# Tuning a minibinder against a NifU family protein

The surface this binder covered was mostly helical: a hydrophobic patch of leucine, isoleucine, valine and phenylalanine, bordered by charged side chains, a short stretch of strand and the start of the chain. It belonged to a SUF system NifU family Fe-S cluster assembly protein from Bacteria candidate phyla.

Target sequence, possibly one domain of the protein: MSIYQEIILDHFQQPRNAGNIKNPTKTTTVNNSLCGDKIKMDICIKGDKIIDIKFFGKGCVISQASASLLTEHAKGKTKQELKKMTKTDIINLLKIDLGPNRIKCALLPLEALHKLLIE

Starting minibinder, 85 residues: MPYKREVERLIRELRRIIRQMKRDARSERQYRMTERAVAALDWFEDLYEEARRLGTDREKEASFREVARLLRRYIRDLRAKIAAQ

Backbone model:
């Protein structure tokens, strides 16, 4: 379990897919007022696939590391694959035990992604 | 907990560094660097408190020490970037 804390720190320090997409297909922002986290997420869709995805985050290490891991996973996936993702999938990406307060932080990027996939 | 004094000394060091970063930051990018340092230290303090409450083993201690080392380097690097403006 503890080895994955180093992975969490790495994804916080060196976020994958951090930034903005210049002309995104869709963009959204989600917040968690309990911990002050904020995630903006941009996607580009071509056909059924997410061909590019970026995020800009403020807040706790867990939410930002989750966004880094999720966006890395989501690139190249279909909308249908990503719509099926659940809390269990996020826990599996992070590979750590999370308390109740931390699970809300971890789920914020998935909330953003699901919001982007709703039409 | 066998490294309690070491960890608490590190937390005090990092808090001092963050206060310096807050004094020195001038740009939006530098304010963001400071916010990231605060978030990283808050997360580490939560890890430390959990380790104190639940106890630890040899593997958890080794990983915790490595996280502490990486965190210290990260926050010191952020301070250096602000100071180099």
């Amino acid at each position: 379990m503890s080895i994955y804390q180093e992975i969490i720190l790495d994804h916080f320090q060196q976020p994958r897919n951090a930034g903005n997409i210049k002309n995104p297909t869709k963009t959204t922002t989600v917040n968690n007022s309990l911990c002050g986290d904020k995630i903006k997420m941009d996607i580009c869709i071509k056909g059924d696939k997410i061909i590019d995805i970026k995020f800009f985050g403020k807040g706790c290490v867990i939410s930002q590391a989750s966004a880094s891991l999720l966006t890395e996973h989501a690139k190249g996936k279909t909308k249908q694959e990503l719509k099926k993702m659940t809390k269990t999938d996020i826990i599996n990406l992070l590979k750590i035990d999370l308390g109740p307060n931390r699970i809300k932080c971890a789920l914020l990027p998935l909330e953003a992604l699901h919001k982007l996939l709703i039409e | 907990m066998p490294y309690k004094r070491e960890v608490e000394r590190l937390i005090r060091e990092l808090r001092r560094i963050i206060r310096q970063m807050k004094r020195d930051a001038r740009s939006e990018r530098q304010y963001r660097m400071t916010e990231r340092a605060v978030a990283a230290l808050d997360w580490f303090e939560d890890l430390y408190e959990e380790a104190r409450r639940l106890g630890t083993d040899r593997e958890k201690e080794a990983s915790f020490r490595e996280v502490a080392r990486l965190l210290r380097r990260y926050i010191r690097d952020l301070r250096a970037k602000i100071a180099a403006q």

All structures and outcomes here were computed, and none came from an experiment. At each step, a script applied one or more swaps to the current lead, the best design so far.

## Step 1: E59D/L70I

On binder helix 3, Glu59 grazed target Ser2, and Leu70 rested against target Glu6. Predicted binding after E59D/L70I was much weaker. Asp59 had no steady partner, Ile70 shifted to target Leu9, and other binder residues picked up target Met1. These contacts did not readily explain so large a loss.

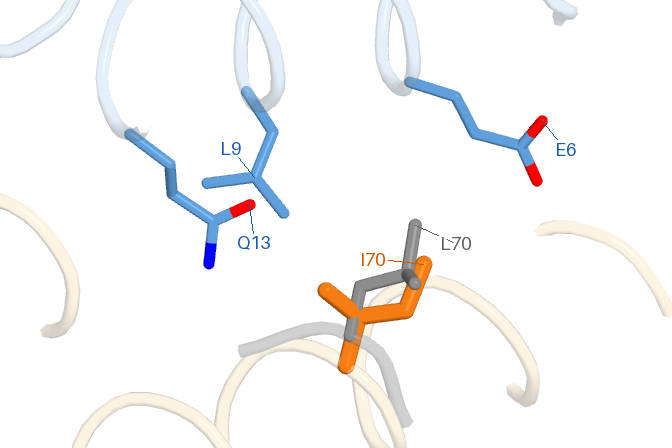
L70I near target Glu6, Leu9 and Gln13, with the old side chain gray, the new one orange and target residues blue. Each close-up shows one of several predicted models, with close polar atoms joined by dashes; a bond that most other predictions lack is treated as absent in the text.

## Step 2: A39G/A40S

On binder helix 2, Ala39 sat against target Phe12, while Ala40 brushed target Phe12 and Val61. The modelled effect on affinity was severely detrimental. The variant could not be placed confidently on the target, perhaps because glycine and serine support a helix less well than alanine.

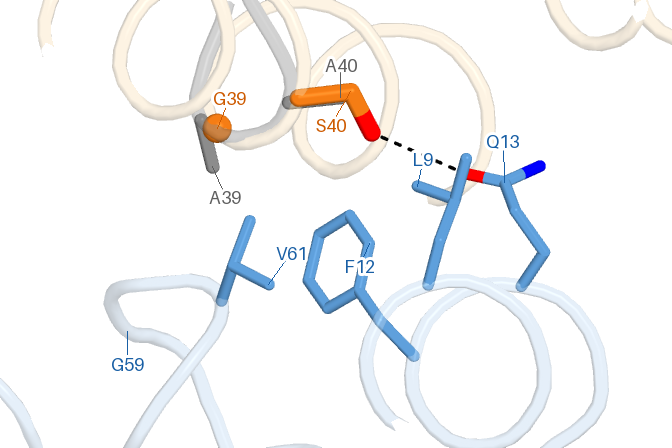
A39G/A40S near target Leu9, Phe12 and Val61.

## Step 3: E66F

Binder Glu66, on helix 3, lay against target Glu6. Per the model, phenylalanine here moved binding sharply downward. No reliable binding arrangement emerged, leaving no contacts to explain why.

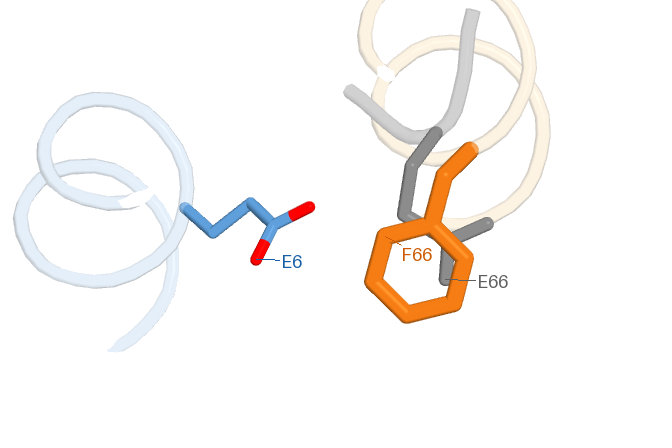
E66F beside target Glu6.

## Step 4: R36Y

Binder Arg36, on helix 2, leaned on target Phe12 and hydrogen-bonded to its backbone and to target Gln64. Binding after R36Y was predicted to be far weaker. The binder's placement became uncertain, plausibly because a rigid tyrosine could not reproduce arginine's hydrogen bonds.

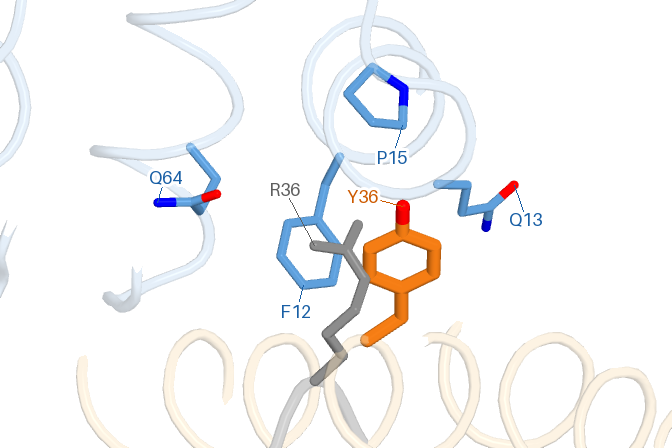
R36Y near target Phe12 and Gln64.

## Step 5: E35D/V67Q

Binder Glu35, on helix 2, just reached target Lys58, and Val67, on helix 3, met target Gln5. The pair of swaps was strongly detrimental to computed affinity. No dependable complex resulted. Either the shorter acid or the polar replacement for valine could have been responsible.

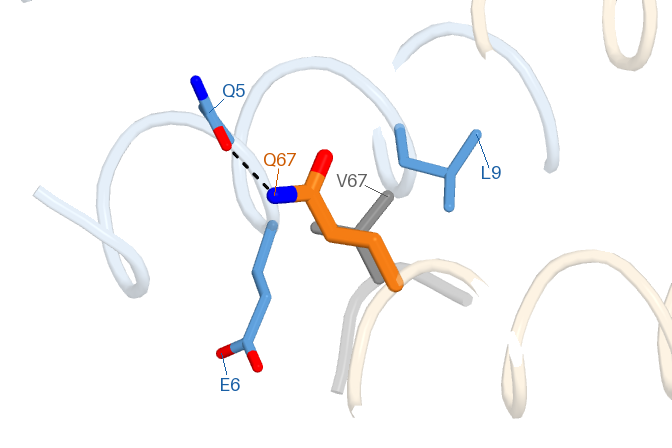
V67Q near target Gln5, Glu6 and Leu9.

## Step 6: L71Y/Y74D

On binder helix 3, Leu71 skimmed target Leu9, while Tyr74 covered target Phe12 and Gln13. Modelled binding fell far below the current lead, still the starting design. The binding geometry was unresolved. Putting a charge beside target Phe12 may have hurt, though the bulkier Tyr71 could also have contributed.

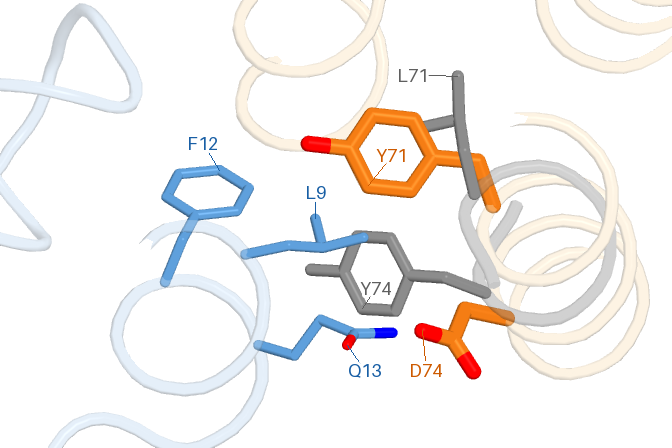
L71Y/Y74D laid onto the earlier design's pose, near target Leu9, Phe12 and Gln13.

## Step 7: W43Y/L54Y

Binder Trp43, on helix 2, nestled among target Gln5, Ile8, Leu9, Val61 and Ile62. Binder Leu54, in a loop, had no lasting target contact. Predicted binding after W43Y/L54Y was stronger, and this became the current lead.

Tyr43 kept the hydrophobic contacts and hydrogen-bonded to target Gln5, while Tyr54 stayed off the interface. Binder Glu35 and Arg69 gained salt bridges to target Lys58 and Glu6, respectively, and binder Phe44 met target Leu9. Binder Ser63 let go of target Ser2, as did Glu66 of target Glu6. A smaller ring with a polar tip probably suited this patch, although neither swap was tested alone.

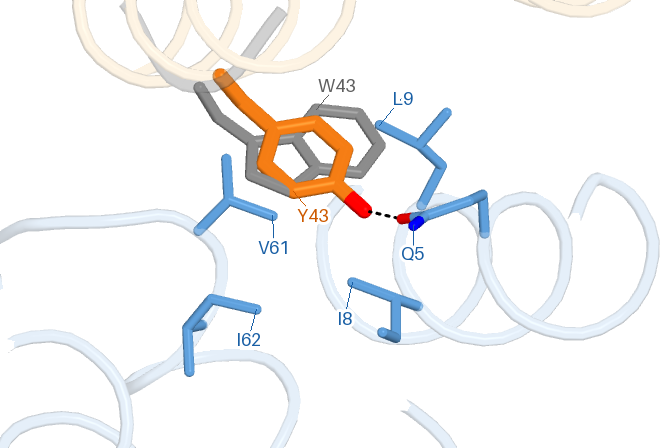
W43Y among target Gln5, Ile8, Leu9, Val61 and Ile62.

## Step 8: R36S

Binder Arg36 still held target Phe12 and Gln64. The expected effect of serine on affinity was detrimental. Ser36 touched Phe12 but made neither hydrogen bond, and binder Arg32 lost its bond to the backbone of target Gly57. Serine was probably too short to do arginine's job.

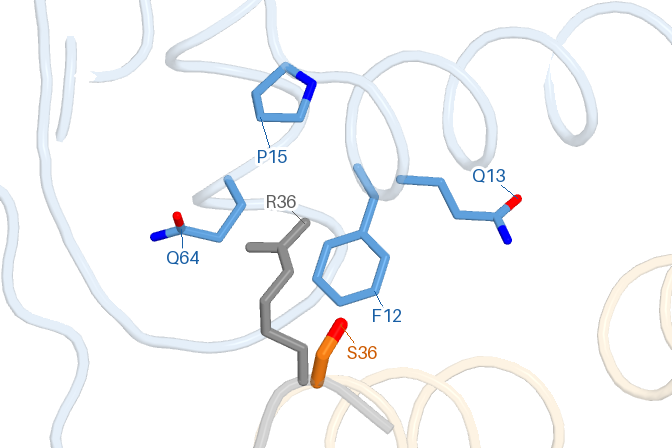
R36S near target Phe12 and Gln64.

## Step 9: R36E/L70N

These swaps replaced binder Arg36, bonded to target Phe12 and Gln64, and Leu70, which now lay against target Glu6 and Leu9. In the model, binding dropped steeply. Glu36 scarcely reached Phe12. Asn70 touched Leu9 and hydrogen-bonded to target Gln5, while binder Tyr43 lost its own bond there. Glutamate's inability to donate arginine's hydrogen bonds was one likely contributor.

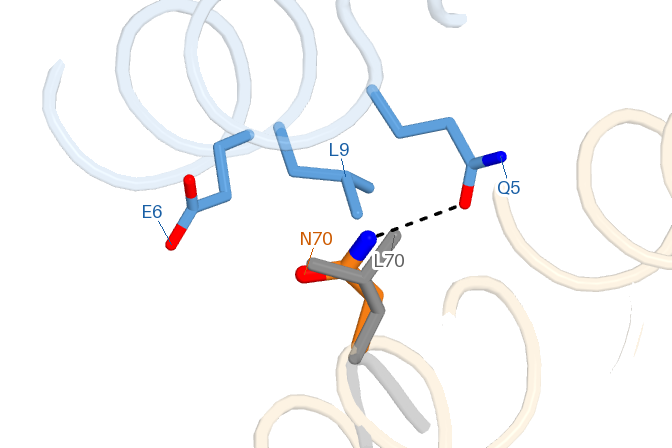
L70N near target Gln5, Glu6 and Leu9.

## Step 10: R36Y/S63A

Binder Arg36, the partner of target Phe12 and Gln64, changed along with helix 3's Ser63, which grazed target Met1. Computed binding was much weaker. Tyr36 met Phe12 without either hydrogen bond, Ala63 remained marginal, and binder Tyr54 gained a bond to the backbone of target Met1. Together with step 4, this suggested that losing arginine was the main cost.

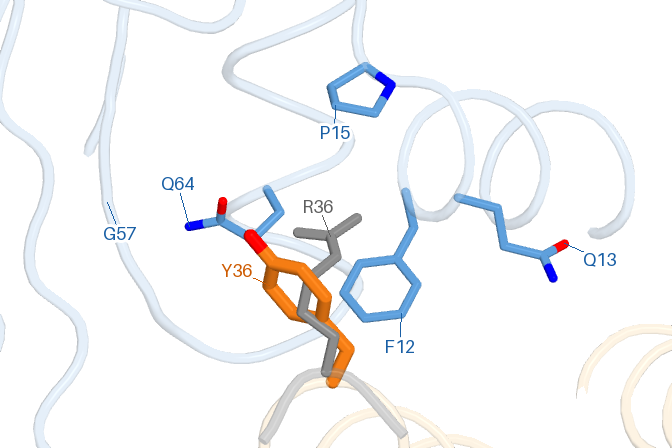
R36Y near target Phe12, Gly57 and Gln64.

## Step 11: D46Q/R69N

Binder Asp46, on helix 2, formed a salt bridge with target Arg102, as did Arg69, on helix 3, with target Glu6. Neutralizing both was detrimental to predicted affinity. Gln46 still touched and hydrogen-bonded to Arg102, but Asn69 disengaged, and binder Glu35 lost its bridge to target Lys58. Poorer charge pairing was the likely cause.

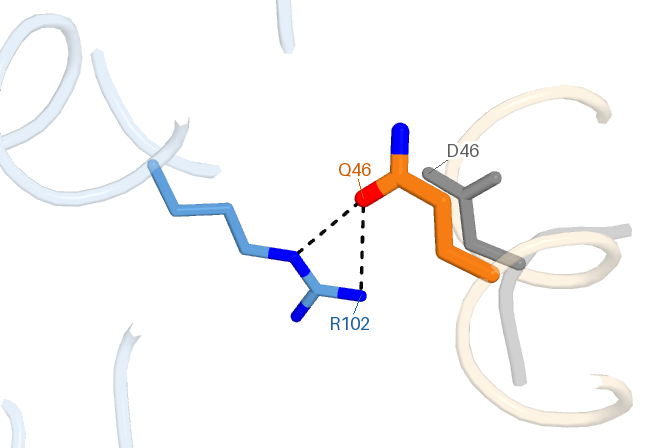
D46Q beside target Arg102.

## Step 12: R32A/E35S

On binder helix 2, Arg32 lay on target Phe56 and bonded to the backbone of target Gly57, while Glu35 paired with target Lys58. Modelled binding moved downward from the current lead. Neither replacement kept a steady contact, suggesting that reaching this strand took longer side chains.

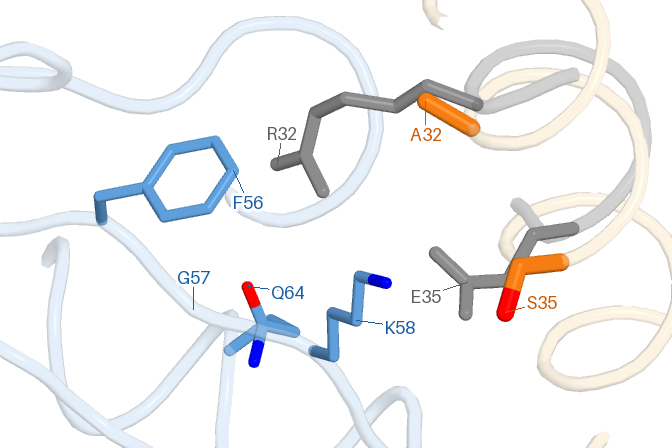
R32A/E35S near target Phe56, Gly57 and Lys58.

## Step 13: R69A

This swap isolated binder Arg69, the salt-bridge partner of target Glu6. Binding was predicted to be weaker. Ala69 made no lasting contact, and although binder Arg73 settled against Glu6, that apparently did not make up for the missing bridge.

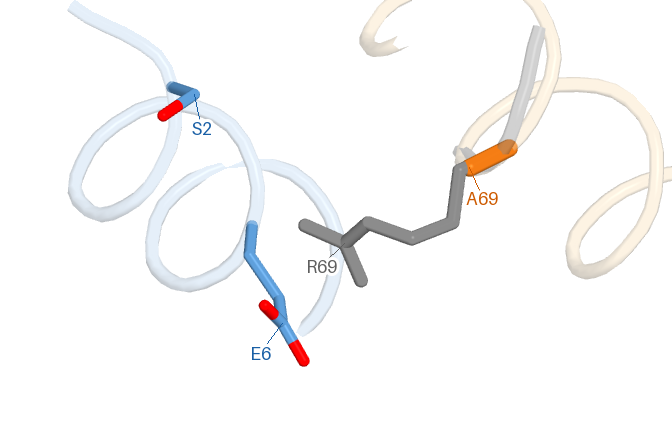
R69A near target Ser2 and Glu6.

## Step 14: L70M

Binder Leu70 sat against target Glu6 and Leu9. Essentially no effect on affinity was expected from L70M, and the current lead kept leucine. Met70 preserved both contacts and added target Gln5. Binder Tyr43 gained a bond to that glutamine's backbone, while Asp46 lost some packing against target Arg102. Flexible, hydrophobic methionine seemed an even trade.

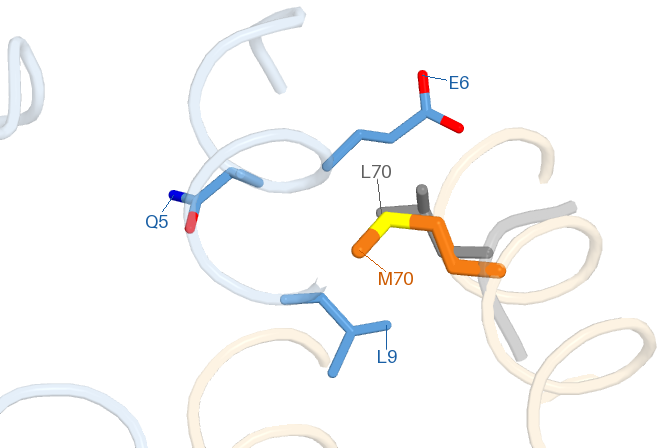
L70M near target Gln5, Glu6 and Leu9.

## Step 15: E66F

In the current lead, binder Glu66 only brushed target Ser2. Per the model, E66F moved binding upward, and the swap was carried forward.

Phe66 lay against target Met1 and Ser2. Binder Glu50 also reached Met1, and Tyr43 bonded to the backbone of target Gln5, while binder Asp46 and Leu70 lost packing against target Arg102 and Leu9, respectively. The same swap had fared badly in step 3. Perhaps W43Y/L54Y had altered the fit enough for the ring to cover the target's N-terminus.

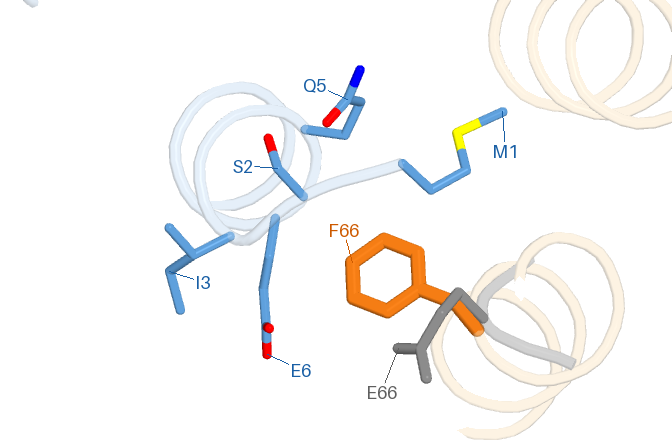
E66F near target Met1, Ser2 and Glu6.

## Step 16: R36L/A51I

Binder Arg36 retained its bonds to target Phe12 and Gln64, and Ala51, on helix 2, lightly touched target Met1. The computed effect on affinity was heavily detrimental. Leu36 kept only packing against Phe12, while Ile51 met target Tyr4. Binder Tyr43 lost its bond to the backbone of target Gln5, Leu47 left that residue, and Glu50 left target Met1. The missing arginine probably mattered, though Ile51 may have added to the disruption.

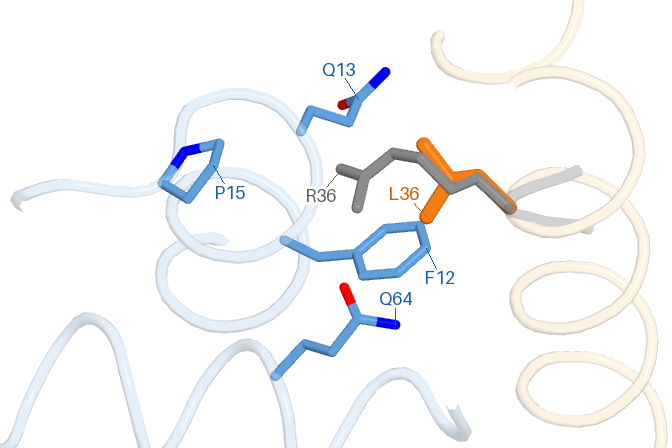
R36L near target Phe12 and Gln64.

## The final design: W43Y/L54Y/E66F

The best design came from step 15. It had a confidently modelled interface and was predicted to bind far better than the start.

Final sequence: MPYKREVERLIRELRRIIRQMKRDARSERQYRMTERAVAALDYFEDLYEEARRYGTDREKEASFRFVARLLRRYIRDLRAKIAAQ

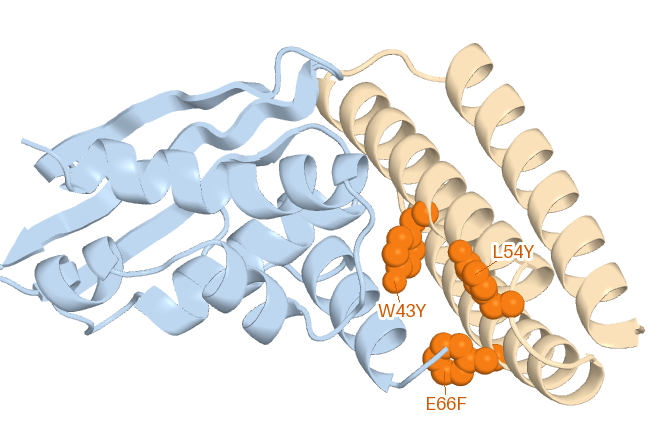
The final complex, with the target pale blue, the binder pale orange and the W43Y/L54Y/E66F side chains as orange spheres.

## What this target wants

The predictions favored a hydrophobic center supported by hydrogen bonds from binder helix 2. Arginine at position 36, bonding to target Gln64 and the Phe12 backbone, was the clearest preference: every variant without it fared worse. Tyrosine at 43 appeared to suit target Ile8, Leu9 and Val61 while bonding to Gln5, though its benefit was never separated from that of binder Tyr54.

Around that center, the predictions favored complementary charges, with binder Arg69 facing target Glu6, Glu35 facing target Lys58 and Asp46 facing target Arg102, plus a long Arg32 reaching the target's strand. Of these, only Arg69 was tested alone. On helix 3, position 70 accepted leucine or methionine, and phenylalanine at 66 helped only with W43Y/L54Y in place.

The predictions argued against replacing binder Arg36 or trimming away the charged rim. They also disfavored A39G/A40S and L71Y/Y74D beside target Phe12, as well as E59D/L70I and E35D/V67Q, although those warnings applied to each pair as a whole and came only from the starting design.